The target is a DUF6916 domain-containing protein from Pleioneaceae.

Target sequence: MEKFNYQTLKSMQGEKLTLKNSDDTQVELTVDEISTTQAHDDKREAFSVLLSGDKETPLAQGTYQINHQSFGEVSLFMSPNSETEYEIIINRELQE

Starting nanobody, numbered sequentially along the chain: EVQLVESGGGLVQAGGSLRLSCVASGITISGNHMAWYRQPPGNERDWVATITPRAINYADSVKGRFTVSRDNAKNTLYLQMNSLEPEDTATYYCWDMIWNIWGQGTLVTVSS

The two are predicted to dock like this:
């Protein structure tokens, strides 16, 4: 979770992530856009990650295990924005 | 204290309409990432619609029948539901995605 941060995801634009649900089914989504949200400030890291996928394999909302060598494995809730676009929002307090 | 409170649910005949409200307090909805979800009886919560600063998008099952809007002065998110079908029966929730806050839900029952 520590490595799943704004700088890391921003450097990964265009790269593919591996997502796995509880059924051990794997899909790939592409990192499309990373942007800060209105909660972002000097004390809080808050950003949105947009992921794109194949319209023939739409994904439901839910918590997915997400893997990439840059951050390892994280479990995060992903909400659809369309048949092909998904959003993950991070909002966490920064230490000092 | 941050709260979202849904209201406007009830019993309606198929083909009818309802307008749901989600009143926010402790946070502002302007420029926010928010969603409507619904939980049919005995099922999991399903995505209905998302509103972001960029766009408003709907699940295919509700496109053309449901409309999301917001009133920034009242800090309220709306879901206008038209041409209701029995399959729309569910508890409807609004969700602030940035702060991960859910409302308590409001029950919509559509009779045939």
């Amino acid at each position: 979770m520590e490595k799943f941060n704004y700088q890391t995801l921003k450097s990964m634009q265009g790269e593919k992530l591996t997502l796995k649900n509880s059924d051990d089914t794997q899909v790939e989504l592409t990192v499309d856009e990373i942007s800060t949200t209105q909660a972002h400030d000097d004390k809080r890291e808050a950003f949105s990650v947009l992921l794109s996928g194949d319209k023939e394999t739409p994904l439901a909302q839910g918590t997915y295990q997400i893997n990439h060598q840059s951050f390892g494995e994280v479990s995060l809730f992903m909400s659809p924005n369309s048949e092909t676009e998904y959003e993950i929002i991070i909002n966490r307090e920064l230490q000092e | 204290e941050v709260q979202l409170v849904e209201s406007g649910g009830g019993l309606v005949q198929a083909g009818g309409s309802l307008r749901l409200s989600c009143v926010a307090s402790g946070i502002t909805i302007s420029g926010n990432h928010m969603a409507w979800y619904r939980q049919p009886p005995g099922n999991e919560r399903d995505w209905v619609a998302t509103i972001t600063p960029r766009a408003i998008n709907y699940a295919d099952s509700v496109k053309g029948r449901f409309t999301v809007s917001r009133d920034n002065a009242k800090n309220t998110l709306y879901l206008q539901m038209n041409s209701l079908e029995p399959e729309d029966t569910a508890t409807y929730y609004c969700w602030d995605m940035i702060w991960n806050i859910w409302g308590q839900g409001t029950l919509v029952t559509v009779s045939s």

Every structure and outcome here is a computed prediction, with no measured affinity behind it.

## Trial 1: position 32

Carrying N32A, the binder is predicted to bind better than the starting design. Asn32, in CDR1, only grazes the target's Gln38, and alanine does the same, so the contacts do not explain the gain. The smaller side chain may suit the loop's own shape. This design becomes the current lead.

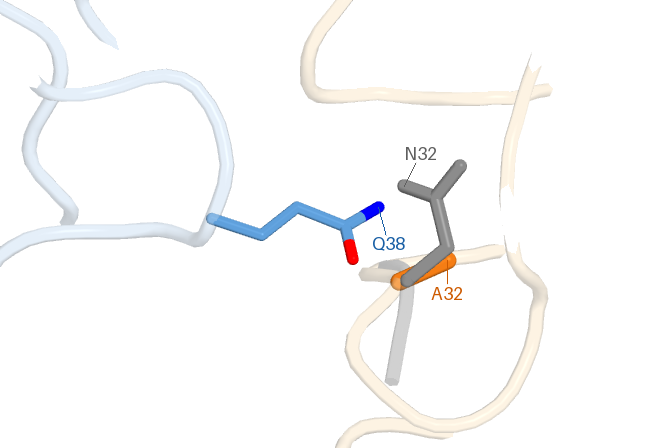
N32A beside Gln38, with the old side chain in gray, the new one in orange and the target in blue. Only one of the repeated predictions is pictured each time, with dashes for its possible hydrogen bonds; the text follows the consensus of the predictions, so the two can differ.

## Trial 2: positions 28, 31 and 57

With T28R+G31S+N57G, predicted binding moves upward. In CDR1, position 28 loses its backbone hydrogen bond to the target's Gln38, while Ser31 bonds to that glutamine through both backbone and side chain. In CDR2, Asn57 had packed against the target's Asn81 and Ser82 and bonded to the Asn81 backbone; glycine merely brushes Asn81. Added flexibility may compensate, but no single swap can take the credit. All three enter the current lead.

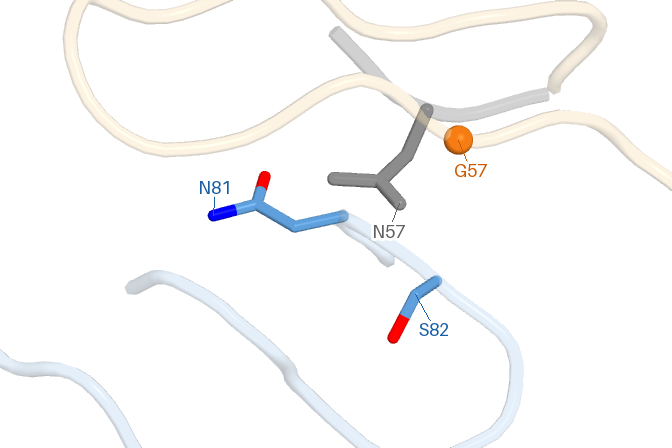
N57G near the target's Asn81 and Ser82.

## Trial 3: positions 28, 33 and 57

Modelling suggests that R28T+H33N+G57N severely hinders recognition of the target. No reliable bound arrangement emerges, so the new contacts are unknown. Thr28 and Asn57 were both present in earlier designs that docked, which casts suspicion on H33N. In the current lead, His33 of CDR1 hydrogen-bonds to the target's Glu87 and lies against Glu87 and Ile89, a double role that the smaller asparagine may not fill. The swaps are dropped.

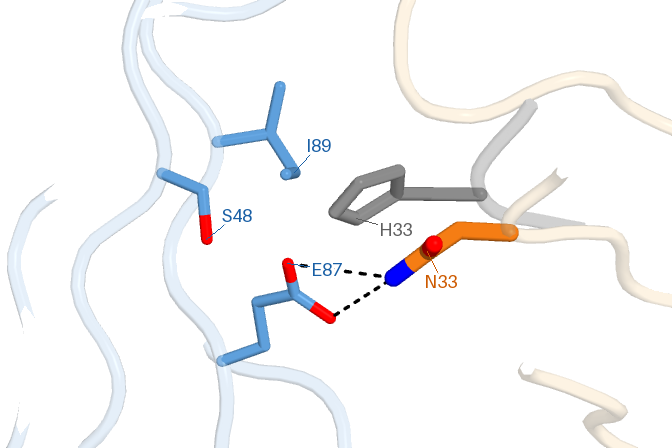
H33N with the target's Ser48, Glu87 and Ile89.

## Trial 4: positions 33, 50 and 97

The H33Y+T50L+M97R variant is expected to bind far worse than the current lead. Tyr33 preserves the histidine's contacts, but Leu50 in CDR2 gives up threonine's hydrogen bond to the target's Pro80 backbone and its packing against Asn81. In CDR3, Arg97 keeps methionine's contact with the target's Ile89 and adds hydrogen bonds around Phe77, Ser79 and Glu87.

Meanwhile, the binder's framework residues Tyr37 and Arg45 lose their bonds to the target's Ser79 and Gln61, respectively. The new bonds may not repay the cost of burying a charge and disturbing the framework, though the three effects cannot be separated. None is kept.

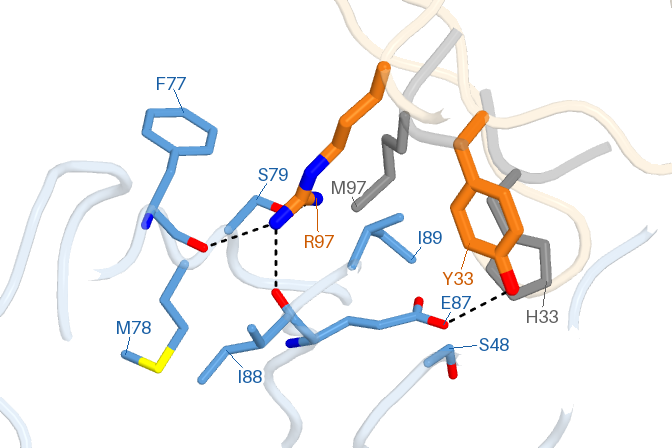
M97R and H33Y among target residues including Phe77, Ser79, Glu87 and Ile89.

## Trial 5: position 97

M97I weakens predicted affinity for the target. Met97 packs against the target's Ile89, whereas isoleucine makes only glancing contact with Ser79, Asn81 and Ile89. The binder's His33 also leaves Ile89, and its Tyr37 loses the bond to Ser79. Both side chains are hydrophobic, so shape probably matters: methionine is long and flexible, while isoleucine branches close to the backbone. Met97 stays.

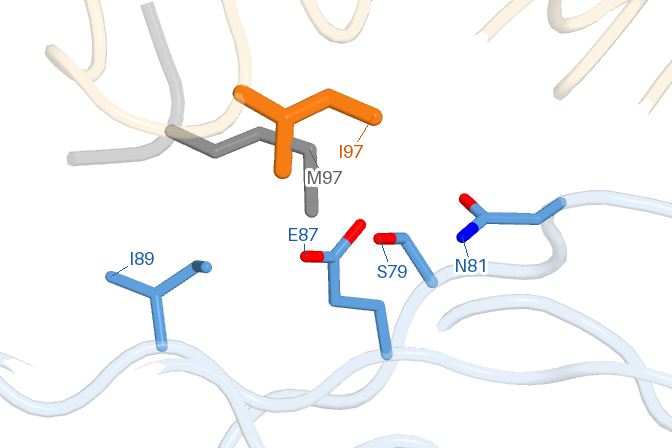
M97I with the target's Ser79, Asn81, Glu87 and Ile89.

## Trial 6: positions 57, 98 and 99

Carrying G57N+I98T+W99Y, the binder is predicted to bind far worse than the current lead, and it cannot be placed on the target with confidence. Before the swaps, Ile98 of CDR3 rests on the target's Thr37 and Gln38 and bonds to Asn91 through its backbone, while Trp99 covers Ala39 and Arg44. Smaller, more polar replacements plausibly weaken this patch, although the return of Asn57 may contribute. The current lead stands.

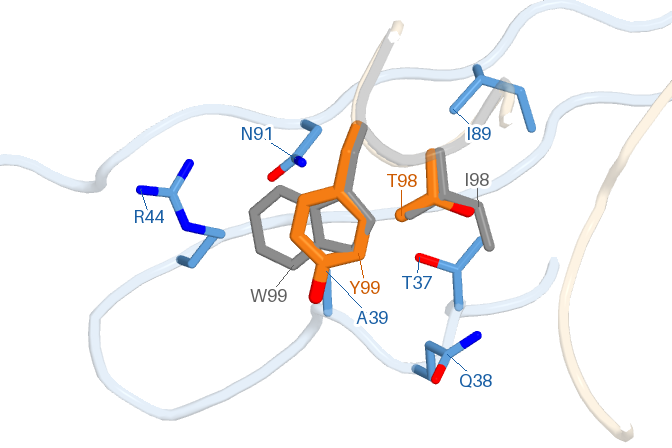
I98T and W99Y near the target's Thr37, Gln38, Ala39, Arg44 and Asn91.

## Trial 7: position 50

For T50P, the computed change in binding is upward. Proline keeps threonine's packing against the target's Asn81 but cannot donate the hydrogen bond to the Pro80 backbone. The binder's Trp47 also loses its bond to Pro80 and gains a backbone bond to Gln61. A compact, rigid ring may seat this part of the binder well enough to outweigh the lost bonds. Pro50 joins the current lead.

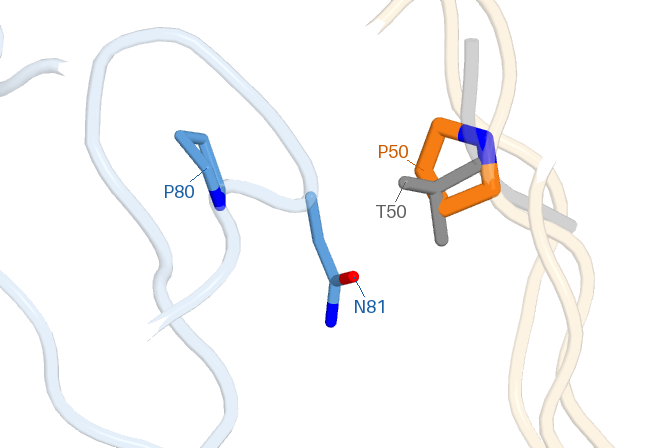
T50P beside the target's Pro80 and Asn81.

## Trial 8: position 50

The model suggests that P50L greatly hinders recognition of the target. Leucine still packs against the target's Asn81, but the binder's Arg45 and Asp46 both lose hydrogen bonds to Gln61, and its His33 comes away from Thr37. The longer side chain probably wedges the surfaces apart. Leu50 also accompanied a lost Arg45 bond in trial 4, consistent with limited room here. Proline is retained.

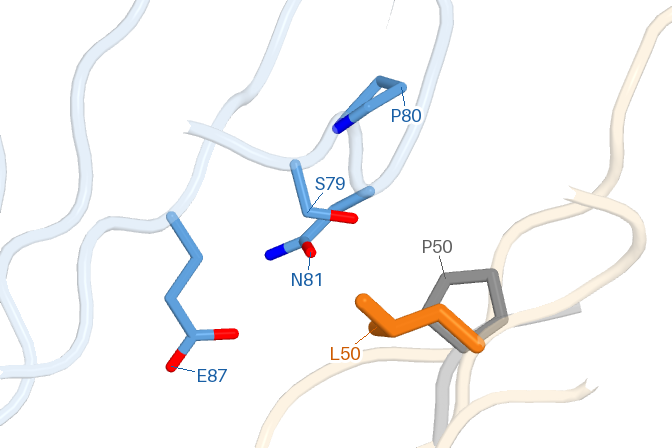
P50L with the target's Ser79, Pro80, Asn81 and Glu87.

## Trial 9: position 28

The R28S variant is expected to bind about as well as the current lead. In that design Arg28 hydrogen-bonds to the target's Gln38 through its backbone, and serine does likewise. A main-chain bond needs no particular side chain, which would explain why arginine's length and charge are dispensable. With nothing gained, Arg28 stays.

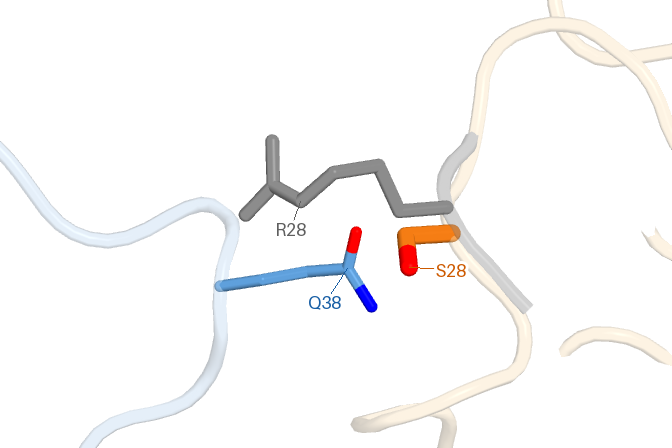
R28S beside the target's Gln38.

## Trial 10: position 28

R28Q leaves predicted affinity essentially as it is. Glutamine preserves the same backbone bond to the target's Gln38. Charged, small and longer neutral side chains now all perform alike here, supporting the view that the main chain does the work. The current lead is unchanged.

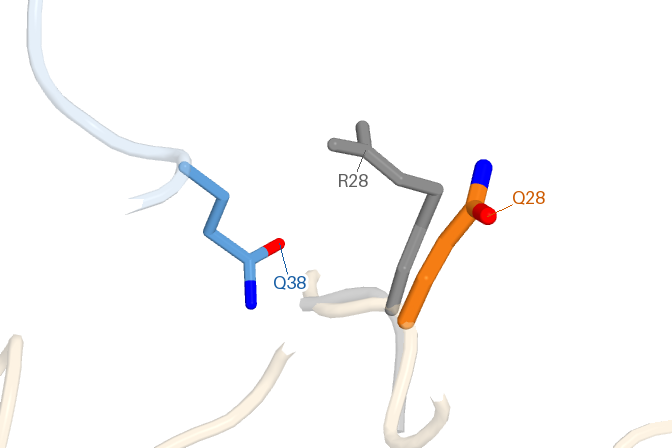
R28Q beside the target's Gln38.

## Trial 11: position 58

Carrying Y58S, the binder is predicted to bind worse than the current lead. Tyr58, in CDR2, only skims the target's Asn81, and serine makes no lasting contact. Nearby, the binder's Trp47 loses its bond to Gln61 and its packing on Ser82, and Asp60 leaves Glu83, although some packing appears elsewhere. The tyrosine's bulk may support neighboring binder residues, so it is kept.

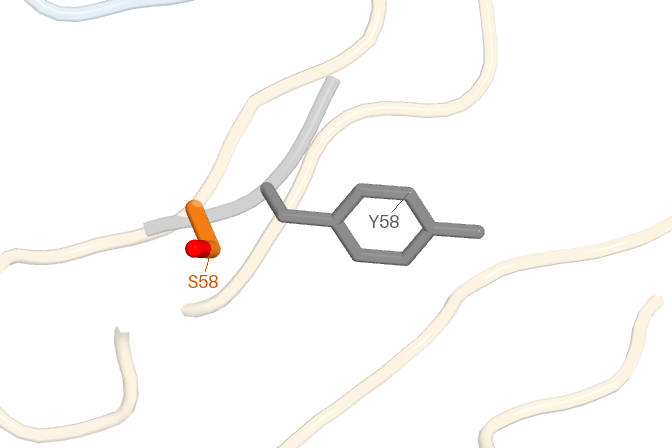
Y58S, with no target residue close enough to be drawn.

## Trial 12: position 31

With S31A, computed binding shows no clear change. Alanine lacks the hydroxyl through which serine bonds to the target's Gln38, but the backbone bond survives. The side-chain bond evidently adds little, perhaps because water can satisfy these polar groups equally well. The current lead keeps Ser31.

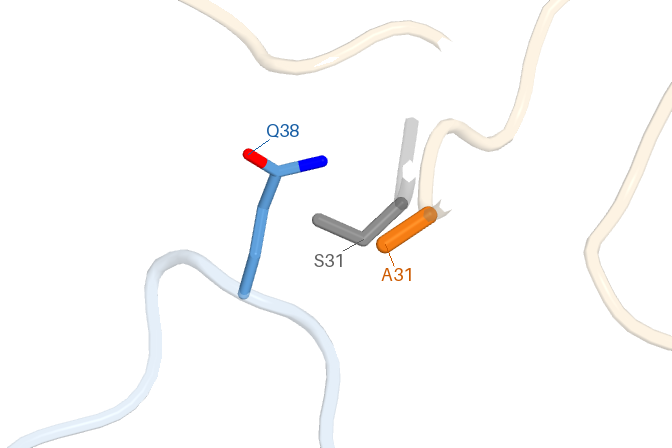
S31A beside the target's Gln38.

## Trial 13: position 97

Modelling suggests that M97V hinders recognition of the target. Valine still packs against the target's Ile89, yet the binder's Arg28 and Ser31 lose their backbone bonds to Gln38, and His33 loses contact with Thr37. Like isoleucine, valine is shorter than methionine and branches early. It may reach Ile89 only through a shift that unsettles CDR1. Met97 remains.

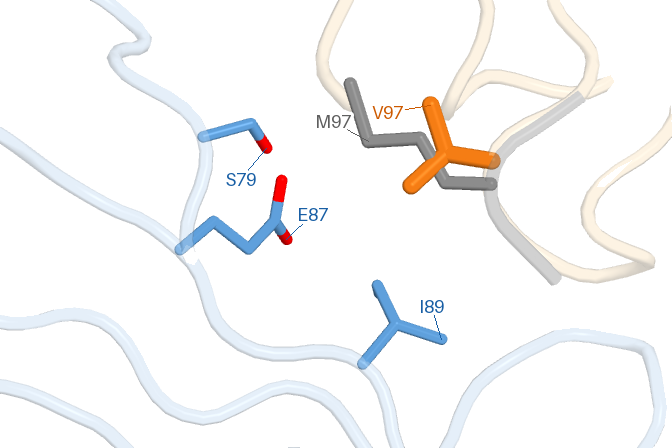
M97V with the target's Ser79, Glu87 and Ile89.

## Trial 14: positions 31, 58 and 95

The S31D+Y58H+W95K variant is expected to bind far worse than the current lead. Asp31 keeps both bonds to the target's Gln38 and adds packing, while His58 loses tyrosine's faint contact with Asn81. In CDR3, Trp95 had lain against the target's Phe77 and Ser79, but lysine finds no stable partner. The binder's Tyr37 trades its bond to Ser79 for one to Gln61, which loses its bonds from Arg45 and Asp46.

Replacing a broad aromatic ring with a flexible, charged chain is the likeliest cause, though it is not tested alone. All three swaps are discarded.

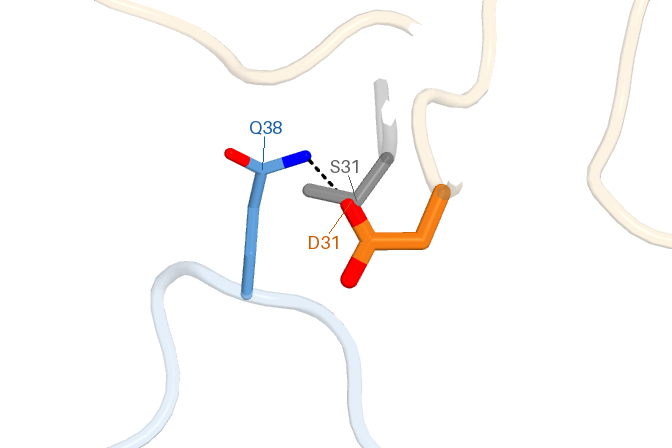
S31D beside the target's Gln38.

## Trial 15: position 58

Y58I leaves predicted affinity about where it is. Isoleucine brushes the target's Asn81 much as tyrosine does, and the binder's Ala55 now packs against that residue. Set beside the serine result, this suggests that position 58 benefits from nonpolar bulk but needs neither a ring nor a hydroxyl. Tyr58 stays in the current lead.

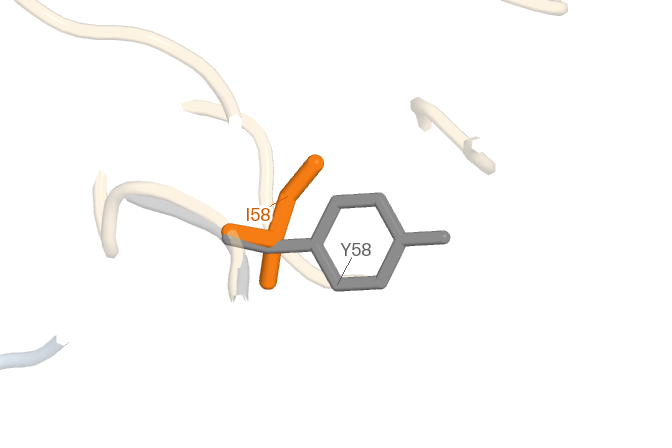
Y58I, with no target residue near enough to be shown.

## Trial 16: position 27

Carrying I27P, the binder is predicted to bind worse than the current lead. Ile27, in CDR1, has only a marginal contact with the target's Gln38, and proline has no persistent one. The binder's Arg28 also loses its backbone bond to Gln38, and Ser31 its side-chain bond. Proline restricts the main chain and may bend the loop away from its preferred shape. The swap is dropped.

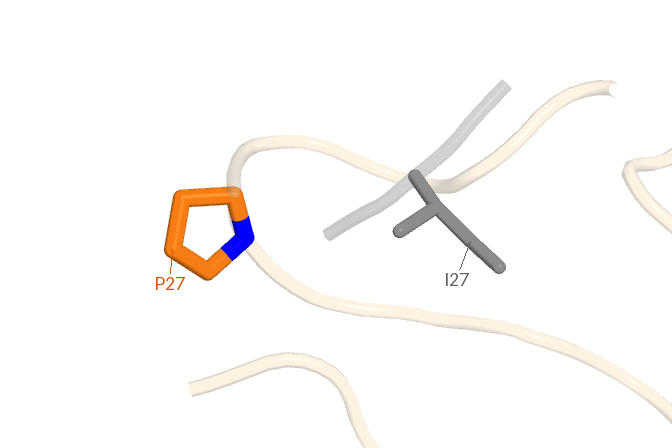
I27P, with the old binder laid onto the new pose and no target residue close enough to be drawn.

## Trial 17: position 31

For S31Y, computed binding is roughly unchanged. Tyrosine gives up both of serine's bonds to the target's Gln38 and forms no steady contact of its own. The binder's Thr52 gains packing on the target's Asn81, while its Arg54 and Asp60 lose packing on Leu50 and Glu83, respectively. Even the backbone bond at position 31 therefore seems expendable. Ser31 is retained.

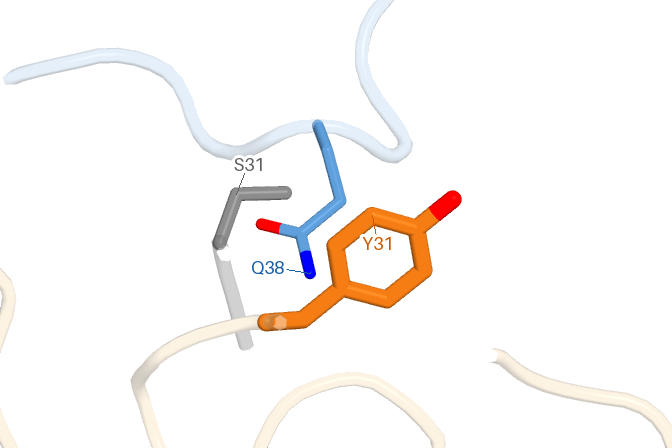
S31Y near the target's Gln38.

## Trial 18: positions 31, 50 and 95

The model suggests that S31A+P50S+W95Q strongly hinders recognition of the target. Ala31 now only grazes the target's Gln38, Ser50 exchanges proline's packing on Asn81 for light contact with Pro80 and Asn81, and Gln95 loses tryptophan's hold on Phe77 and Ser79. As in trial 14, the bond from the binder's Tyr37 to Ser79 disappears. S31A was neutral alone, so the other two swaps are the more probable causes. None is carried forward.

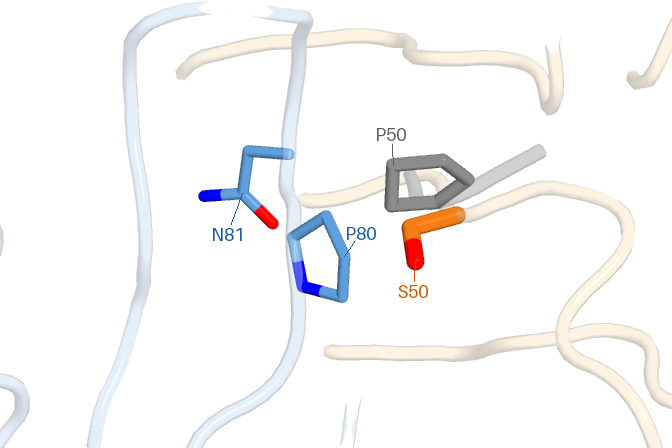
P50S beside the target's Pro80 and Asn81.

## What the target asks of a binder

The best design overall comes from trial 7 and carries T28R+G31S+N32A+T50P+N57G. Its interface is modelled with confidence, and it is predicted to bind far better than the starting nanobody.

Final sequence: EVQLVESGGGLVQAGGSLRLSCVASGIRISSAHMAWYRQPPGNERDWVAPITPRAIGYADSVKGRFTVSRDNAKNTLYLQMNSLEPEDTATYYCWDMIWNIWGQGTLVTVSS

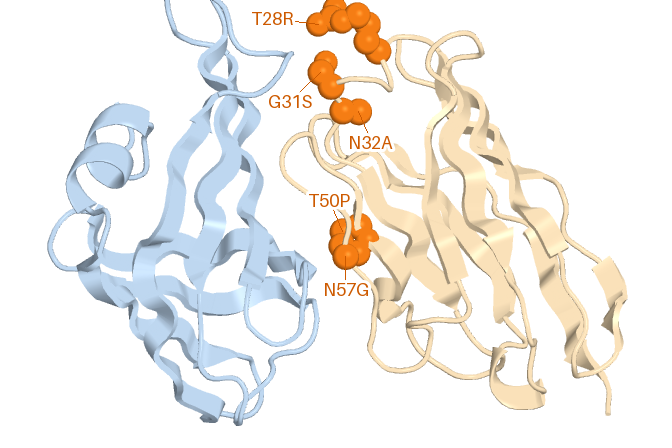
The final complex, with the target in pale blue, the binder in pale orange and the side chains that differ from the start as orange spheres.

The predictions favor large hydrophobic side chains in the binder's CDR3: Trp95 against the target's Phe77 and Ser79, an unbranched Met97 against Ile89, and Ile98 with Trp99 across Thr37, Gln38, Ala39, Arg44 and Asn91. Beside them, the binder's His33 combines packing with a hydrogen bond to Glu87. Only Met97 is tested alone, so the case for the others is less direct.

Around the target's loop at Asn81, the predictions favor a compact proline at binder position 50 and nonpolar bulk at 58, with Gly57 accepted as part of a combined swap. Framework residues Tyr37, Arg45, Asp46 and Trp47 supply hydrogen bonds to the target's Ser79 and Gln61, which often vanish in poorer designs. The binder's Arg54 forms salt bridges with the target's Glu33 and Glu85, though no trial tests their value. In CDR1, alanine is preferred to asparagine at 32, while positions 28 and 31 tolerate varied side chains.

The predictions argue against leucine at binder position 50, early branching at 97, serine at 58 and proline at 27, and less directly against polar or charged replacements for Trp95. Overall, they favor side chains whose shape keeps the whole interface seated over those that simply add a hydrogen bond.